# Nanobody substitutions against a bacterial thioredoxin-like domain

The target, a bacterial thioredoxin-like fold domain-containing protein: MIIKILGAGCDKCDKSYDNAVKAAADLGIEVEIEKVEDLITMMKYGIMTTPGIVVDEKVVMVGRVPKVEEFKSMIRA

The starting nanobody (VHH), the binder: QVQLQESGGGLVQPGGSLRLSCTASESISKFLEMGWYRQISGKERELVARITIRIDFTDYSDSVKGRFTITRDNTKNTVYLQMNSLKRGDTAVYYCNAQRLLFGLADDIWGQGTQVTVSS

Backbone model:
Amino acid sequence: MIIKILGAGCDKCDKSYDNAVKAAADLGIEVEIEKVEDLITMMKYGIMTTPGIVVDEKVVMVGRVPKVEEFKSMIRA
Amino acid sequence: QVQLQESGGGLVQPGGSLRLSCTASESISKFLEMGWYRQISGKERELVARITIRIDFTDYSDSVKGRFTITRDNTKNTVYLQMNSLKRGDTAVYYCNAQRLLFGLADDIWGQGTQVTVSS
Repeated sequence: MIIKILGAGCDKCDKSYDNAVKAAADLGIEVEIEKVEDLITMMKYGIMTTPGIVVDEKVVMVGRVPKVEEFKSMIRA
Repeated sequence: QVQLQESGGGLVQPGGSLRLSCTASESISKFLEMGWYRQISGKERELVARITIRIDFTDYSDSVKGRFTITRDNTKNTVYLQMNSLKRGDTAVYYCNAQRLLFGLADDIWGQGTQVTVSS
């Protein structure tokens, strides 16, 4: 499973990343979590609103910081 | 032009129940999120309940947890809010919201609002 946090230089993107890392740690599950700041990759997903949250190539959320419990739900799915 | 049609509001006694409905003019599977917000008179619009569609995750404000339940029926393009154990403080205009990506940008669609009044 790969979770991508799309967005460059934003506090919401950093918090989203931190929440994702905490969710994986709390569950004891290995998950690849990437910060993606590359504009070409963001355009590939059709996202211009940050943060963009992509789980296994599927856009699930944009424009807000997911709670730790939301990330846990993504990981357990 | 996506539209949301709300129904089910009304007057109810404290402790009573109501069920709100919100029907979209297109398939709700196309949205990222749908939810219910409310505006209590003299206050800002606030989140009540939300579904993140693609992961089927529900979230509630602390003030309604355990009393309200958001559900959906994809075949009817409808999202519901079951409101139990209603209190006078739940009196508000309730708005349905849906969010989609439009040209890569978040696009929020709002219903017209439905009044819920909790009074004896």

Numbering is sequential along each chain and follows no antibody scheme. All structures and effects described here were computed, and none was measured.

The site comprised the target's strand residues Lys58 to Val62, a helix bearing Glu69, Glu70, Ser73 and Met74, and loops carrying Met48, Thr49, Arg64 and Lys67. The binder's CDR1 met the strand and Arg64, CDR2 spanned strand and helix, and CDR3 reached the Met48 loop. Each candidate was compared with its parent, the best design up to that point.

## 1. T52A

T52A was predicted to bind more tightly. In CDR2, Thr52 had hydrogen-bonded to target Arg64, whereas Ala52 only grazed target Met61, Arg64 and Glu70. Binder Leu32 and Arg54 gained contact with target Val60, so a smaller side chain may have let the loops settle against the strand. Ala52 was carried forward.

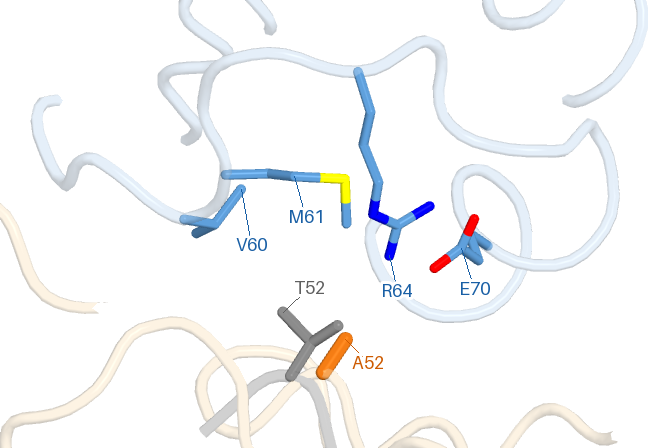
T52A near target Val60, Met61, Arg64 and Glu70, with the old side chain gray, the new one orange and target residues blue. The close-ups each come from a single predicted structure, whose polar contacts are dashed; the discussion ignores those that don't recur across predictions.

## 2. I55L/G104L

Predicted binding was far weaker with I55L/G104L, and the pair was dropped. In CDR2, Leu55 kept isoleucine's contacts with target Val60 and Met74 but lost Glu70. In CDR3, Gly104 had made backbone-to-backbone hydrogen bonds with target Met48 and Thr49. Leu104 lay against Gly46 and Met48 and lost the Thr49 bond. Either substitution could have been responsible.

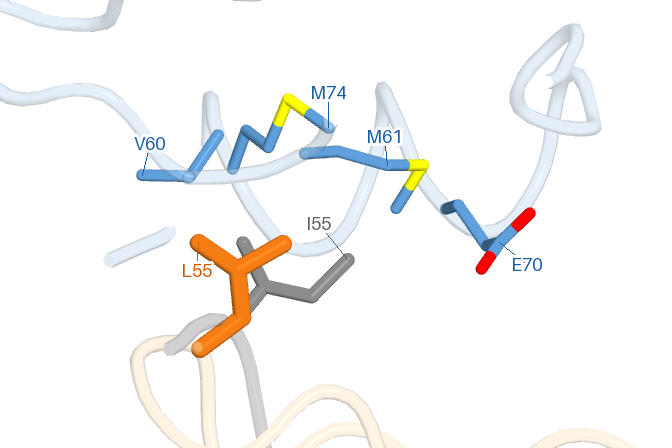
I55L beside target Val60, Met61, Glu70 and Met74.

## 3. L101A

L101A underperformed in silico and was not kept. Leu101 in CDR3 had rested on target Val59 and Val62, while alanine made no lasting contact. A methyl group was probably too short to cover these hydrophobic strand residues.

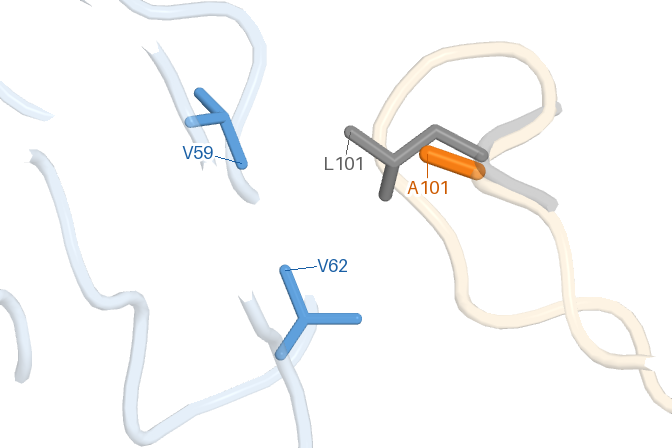
L101A with target Val59 and Val62.

## 4. R54G/F103S

The R54G/F103S candidate was predicted to bind more weakly and was set aside. Arg54 in CDR2 had hydrogen-bonded to the backbone of target Val59 and leaned on Val60, and glycine did neither. CDR3 position 103 only brushed target Met48 as either residue. The contacts pointed toward position 54, although neither substitution was tested alone.

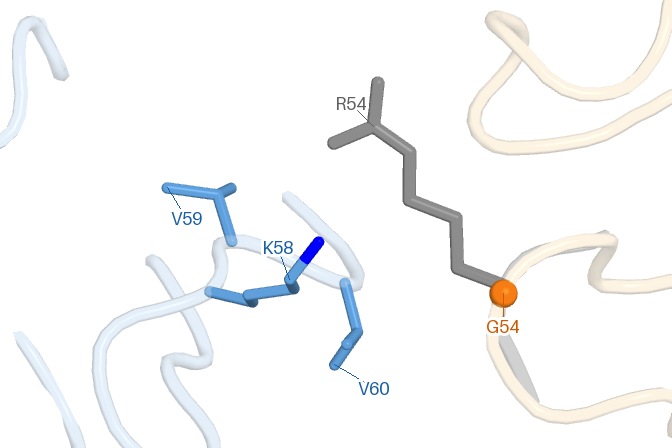
R54G beside target Lys58, Val59 and Val60.

## 5. R54Q/L105F

R54Q/L105F outperformed the parent in silico. Gln54 gave up arginine's bond to the target Val59 backbone, but stayed against Val60 and gained packing and a hydrogen bond with Lys58. A neutral amide plausibly suited that lysine better than another positive charge did. In CDR3, Phe105 covered target Met48 as leucine had, and aromatic rings often pair well with methionine. Both substitutions were retained, with their separate contributions unknown.

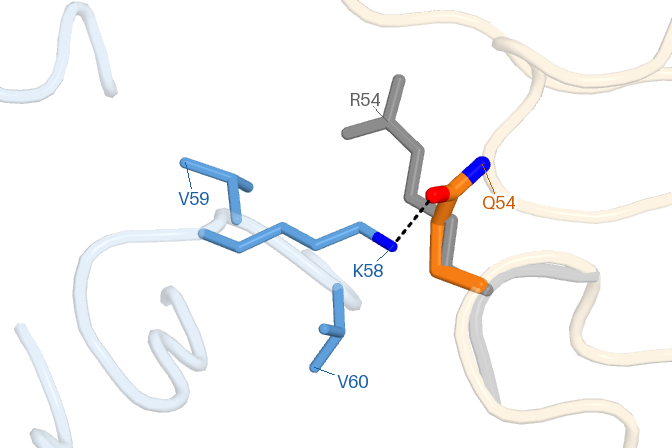
R54Q beside target Lys58, Val59 and Val60.

## 6. R50Q/A52M/G104T

R50Q/A52M/G104T was computed to be highly unfavorable and was discarded. In the parent, CDR2 Arg50 lay against target Arg64 despite their like charges, Ala52 sat close by, and Gly104 paired with the target loop's backbone. The candidate could not be placed reliably on the target, so no new contacts were available to explain the result.

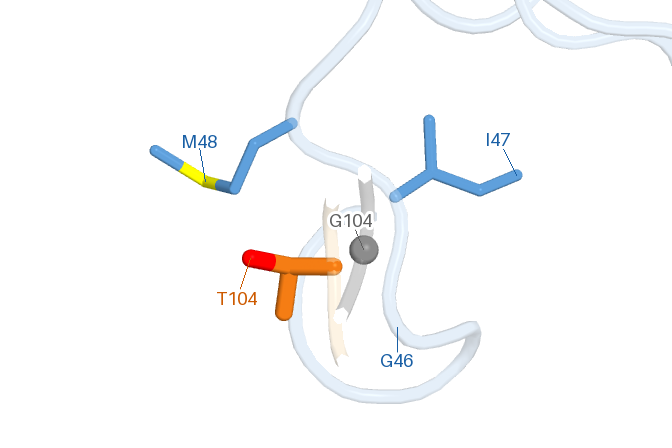
G104T beside target Gly46, Ile47 and Met48.

## 7. I55T/F57A

With I55T/F57A, predicted binding was weaker, and the parent stayed. Thr55 held target Val60 but lost Glu70 and Met74. Also in CDR2, Ala57 touched target Ser73 and Met74, where phenylalanine had lain on Glu69 and Glu70.

Binder Asp59 pressed against target Lys67 and the like-charged Glu70, while binder Gln54 and Ala106 lost their hydrogen bonds to target Lys58 and Thr49. Reduced hydrophobic coverage at position 55 was one possible cause among these shifts.

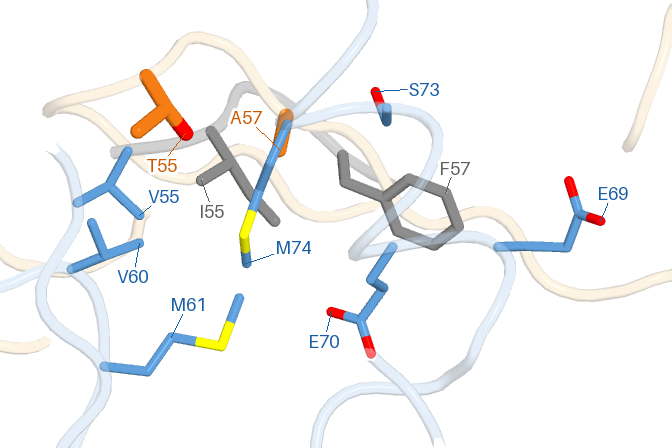
I55T/F57A with target residues including Val60, Glu69, Glu70, Ser73 and Met74.

## 8. D107E

D107E left predicted binding essentially unchanged and was not adopted. Neither acid at this CDR3 position engaged the target consistently, so the longer side chain apparently reached nothing new.

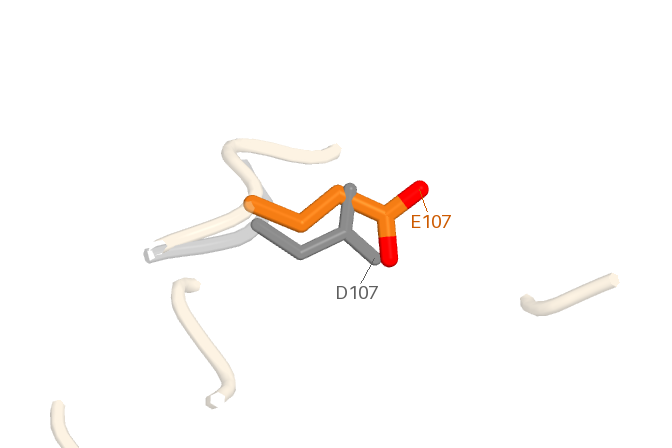
D107E, with no target residue near enough to draw.

## 9. S29D

S29D was computed to be about neutral, leaving the parent in place. This CDR1 position had no persistent target contact as serine or aspartate, and the added charge presumably lay too far away to matter.

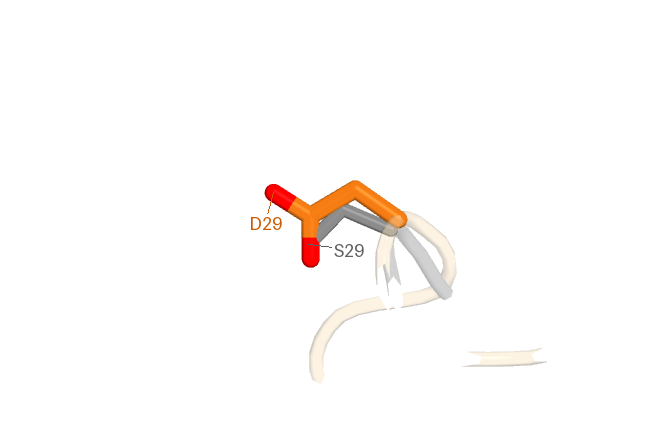
S29D, with no target residue within drawing range.

## 10. L32M/I55N/Q99Y

The L32M/I55N/Q99Y candidate underperformed severely in silico and was abandoned. Leu32 in CDR1 had covered target Val60 and Val62, Ile55 had touched Val60, Glu70 and Met74, and CDR3 Gln99 had skimmed Val62. No dependable binding arrangement emerged for the candidate. Polar asparagine may have suited the hydrophobic surface poorly, but the cause could not be isolated.

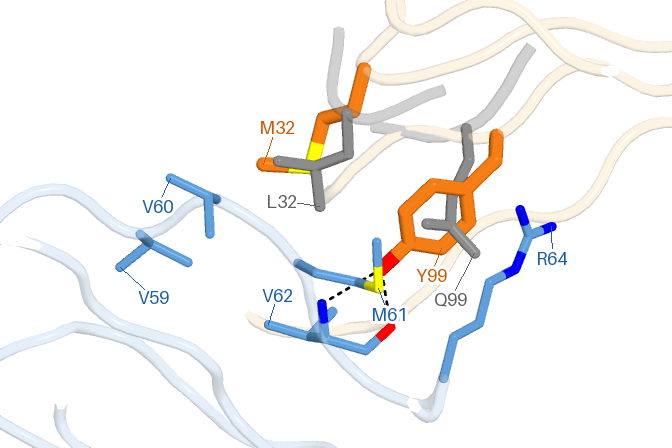
L32M and Q99Y near target Val59 to Val62 and Arg64.

## 11. L101Q/A106G

L101Q/A106G was predicted to bind more weakly and was not retained. Gln101 exchanged leucine's contact with target Val62 for Val59 and hydrogen-bonded to the backbone of Tyr45 and Gly46. In CDR3, Ala106 had packed against target Thr49 and bonded to it through its backbone, while Gly106 only grazed Thr49 and Val62. Binder Gly104 also traded its Thr49 bond for one to Gly46. The new polar contacts seemingly did not repay the losses.

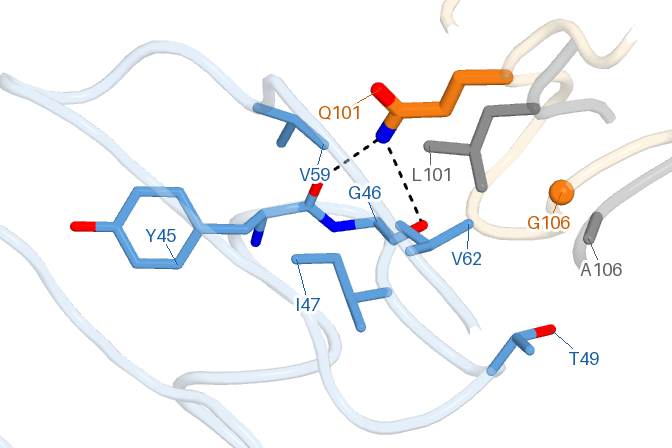
L101Q/A106G with target Tyr45, Gly46, Thr49, Val59 and Val62.

## 12. D56G/F57S

Predicted binding was stronger with D56G/F57S, which became the parent. CDR2 position 56 had no stable target contact before or after. Ser57 sat against target Ser73 and Met74, replacing phenylalanine's contacts with Glu69 and Glu70.

The binder shifted: its Thr58 backbone bonded to target Ser73, its Ile55 reached target Val55, and its Glu33 met target Met61. Binder Leu32 and Gln54 left target Val60, and Gln54 lost its bond to Lys58. A flexible glycine and a small serine may together have let CDR2 fit the helix more closely.

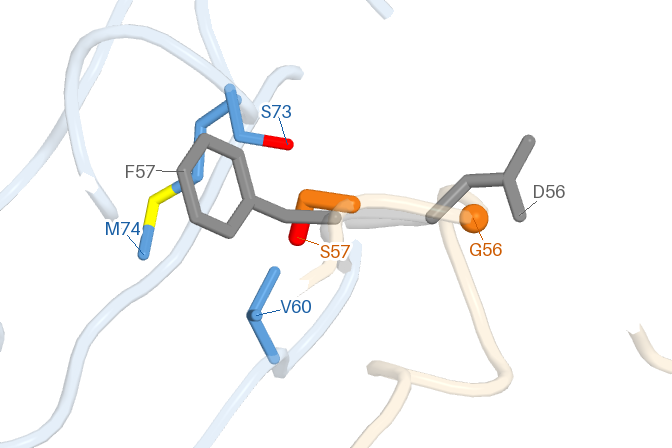
D56G/F57S near target Val60, Ser73 and Met74, with the old binder overlaid on the new pose.

## 13. Q99E/L102V

Q99E/L102V performed about like the parent in silico and was not taken up. In CDR3, position 99 still only skimmed target Val62, and position 102 made no regular contact as either residue. Binder Gly104 lost its backbone bond to target Thr49 without an evident computed cost.

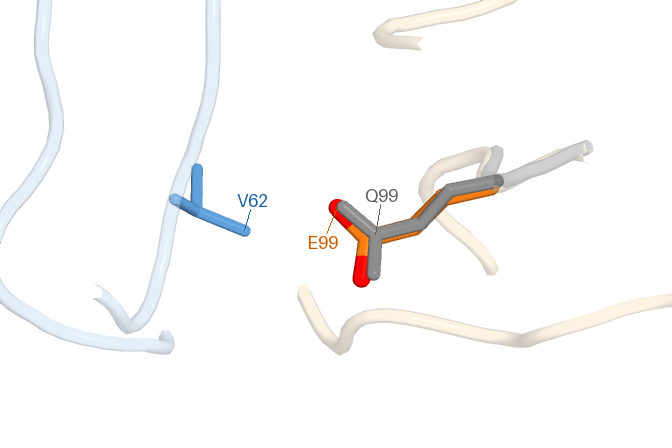
Q99E near target Val62.

## 14. S29D/D107E

Combining S29D/D107E made no appreciable difference to predicted binding, so the parent remained. Both positions stayed clear of sustained target contact, as they had when changed separately.

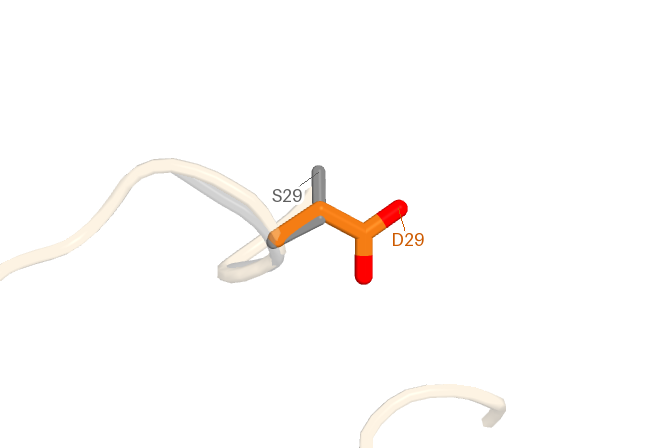
S29D, with no target residue close enough to show.

## 15. D107E

On the current parent, D107E was again computed to be neutral and was left out. Even with CDR2 remodelled, neither aspartate nor glutamate found a steady partner on the target.

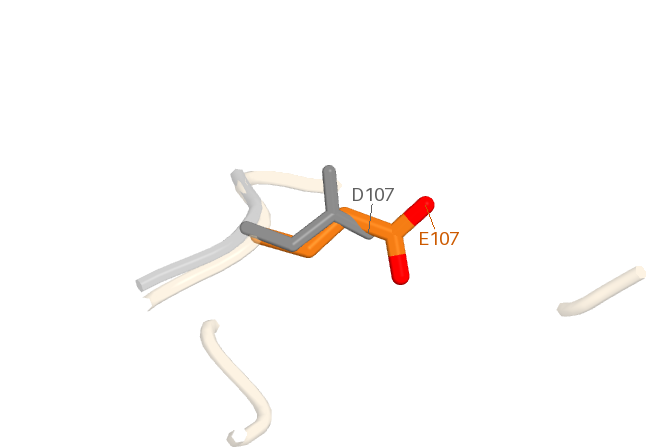
D107E, with no target residue close enough to appear.

## 16. G104I

G104I was computed to be unfavorable and was rejected. Ile104 lay against target Gly46 and Met48 but lacked glycine's backbone bonds to Met48 and Thr49. Binder Leu101 also lost target Val62, and Phe105 lost Met48. This single substitution suggested that glycine's small size and flexibility let CDR3 approach the target backbone, consistent with the poorer candidates containing Leu104 or Thr104.

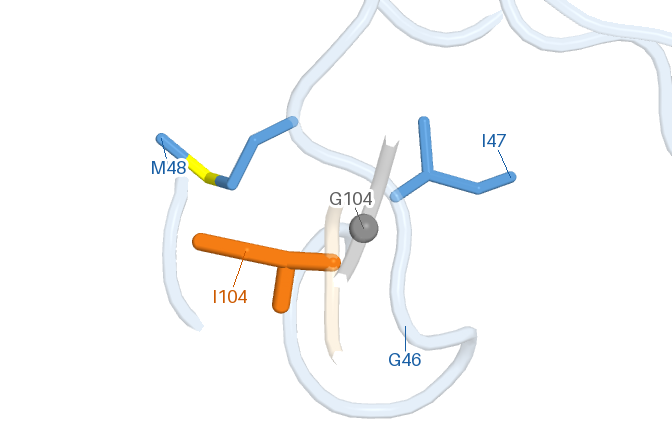
G104I beside target Gly46, Ile47 and Met48.

## 17. L32A/S57N

L32A/S57N was predicted to bind much more weakly and was dropped. Leu32 had covered target Val59 and Val62, whereas alanine only brushed Val60 and Met61. Asn57 kept serine's contacts with target Ser73 and Met74. Binder Gln54 gained target Val59, and the Ala106 backbone bonded to target Thr49. Lost hydrophobic packing at position 32 was the more visible explanation, though asparagine could have contributed.

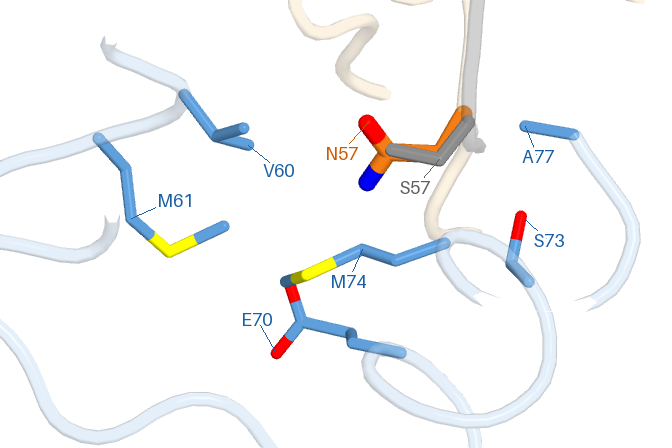
S57N with target residues including Glu70, Ser73, Met74 and Ala77.

## 18. S29D/S57Y

Predicted binding was far weaker for S29D/S57Y, and it was discarded. Asp29 remained out of contact and had been neutral before, which implicated tyrosine. Tyr57 lay on target Glu69, Glu70 and Ser73, losing Met74.

The binder's Thr58 bond to target Ser73 disappeared, along with the contacts of Ile55 with target Val55 and Glu33 with target Met61. Binder Leu32 and Gln54 returned to target Val60, and Glu33 packed against Arg64. The ring apparently pushed the binder back toward its arrangement with Phe57.

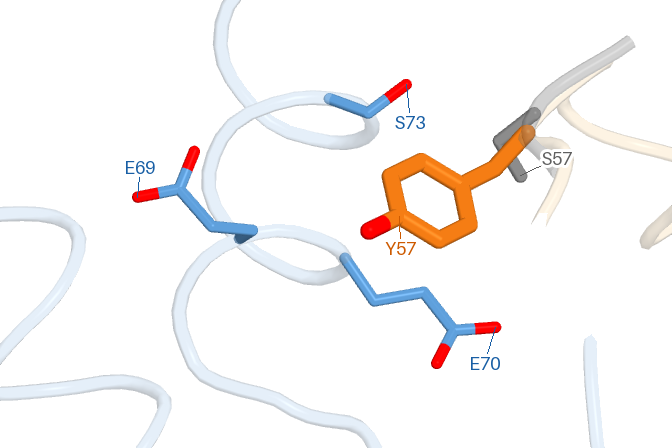
S57Y near target Glu69, Glu70 and Ser73, with the old binder overlaid on the new pose.

## 19. A52T/Q99E/L102V

A52T/Q99E/L102V was predicted to bind more tightly and was kept. Thr52 packed against target Val60, which alanine had only grazed, and binder Leu32 regained Val60 too. Glu99 still skimmed target Val62, and Val102 had no lasting contact.

Because Q99E/L102V had been neutral on this parent, the gain most likely came from A52T. Threonine had originally bonded to target Arg64, and removing it had helped. After the intervening substitutions, it appeared to serve instead by filling space over Val60.

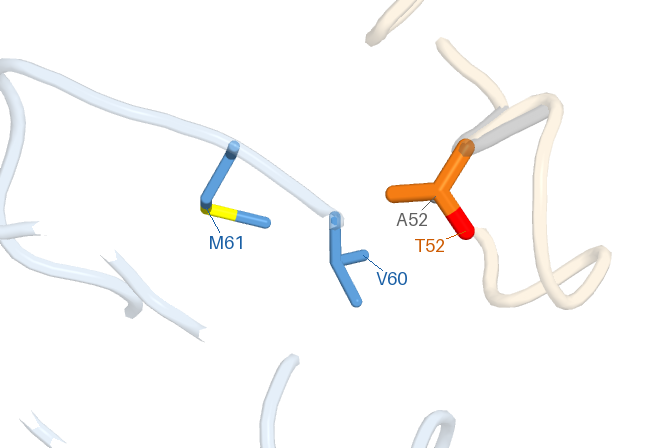
A52T beside target Val60 and Met61.

## What the predictions favor at this site

Candidate 19 was the best overall and was predicted to bind far more tightly than the start, with a confidently modelled interface. Its net substitutions were R54Q/D56G/F57S/Q99E/L102V/L105F.

The final sequence: QVQLQESGGGLVQPGGSLRLSCTASESISKFLEMGWYRQISGKERELVARITIQIGSTDYSDSVKGRFTITRDNTKNTVYLQMNSLKRGDTAVYYCNAERLVFGFADDIWGQGTQVTVSS

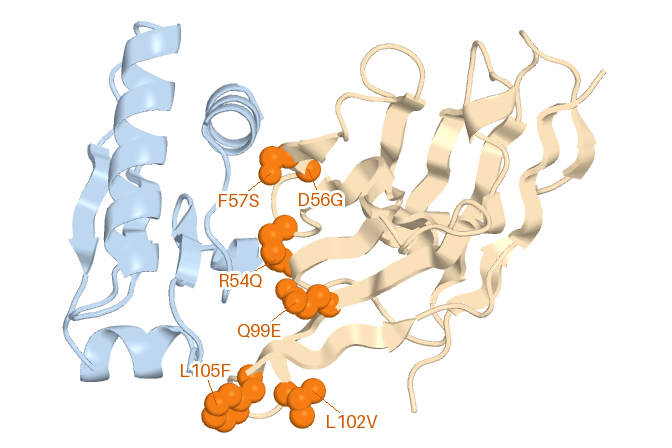
The final complex, with the target pale blue, the binder pale orange and side chains that differ from the start as orange spheres.

The predictions favored hydrophobic coverage of the target's Val59 to Val62 strand by binder Leu32 and Leu101, with Ile55 bridging target Val55, Val60 and Met74. Candidates that shortened these side chains or made them polar fared worse, although only L101A was tested alone. At binder position 52 the preference depended on context, with threonine favored in the final arrangement.

Along the target helix, the favored combination was binder Gly56 with a small Ser57, accompanied by a Thr58 backbone bond to target Ser73. At the target's Met48 loop, it was binder Gly104 for backbone pairing, with Phe105 over the methionine. Neutral Gln54 lay beside target Lys58. Binder Glu33 and Asp59 formed salt bridges with target Arg64 and Lys67, but were never varied.

The substitutions tried at binder positions 29, 99, 102 and 107 offered no computed gain without other changes. The predictions argued most clearly against a bulky side chain at 104, an aromatic ring at 57 once CDR2 had been remodelled, and loss of hydrophobic cover over the target strand.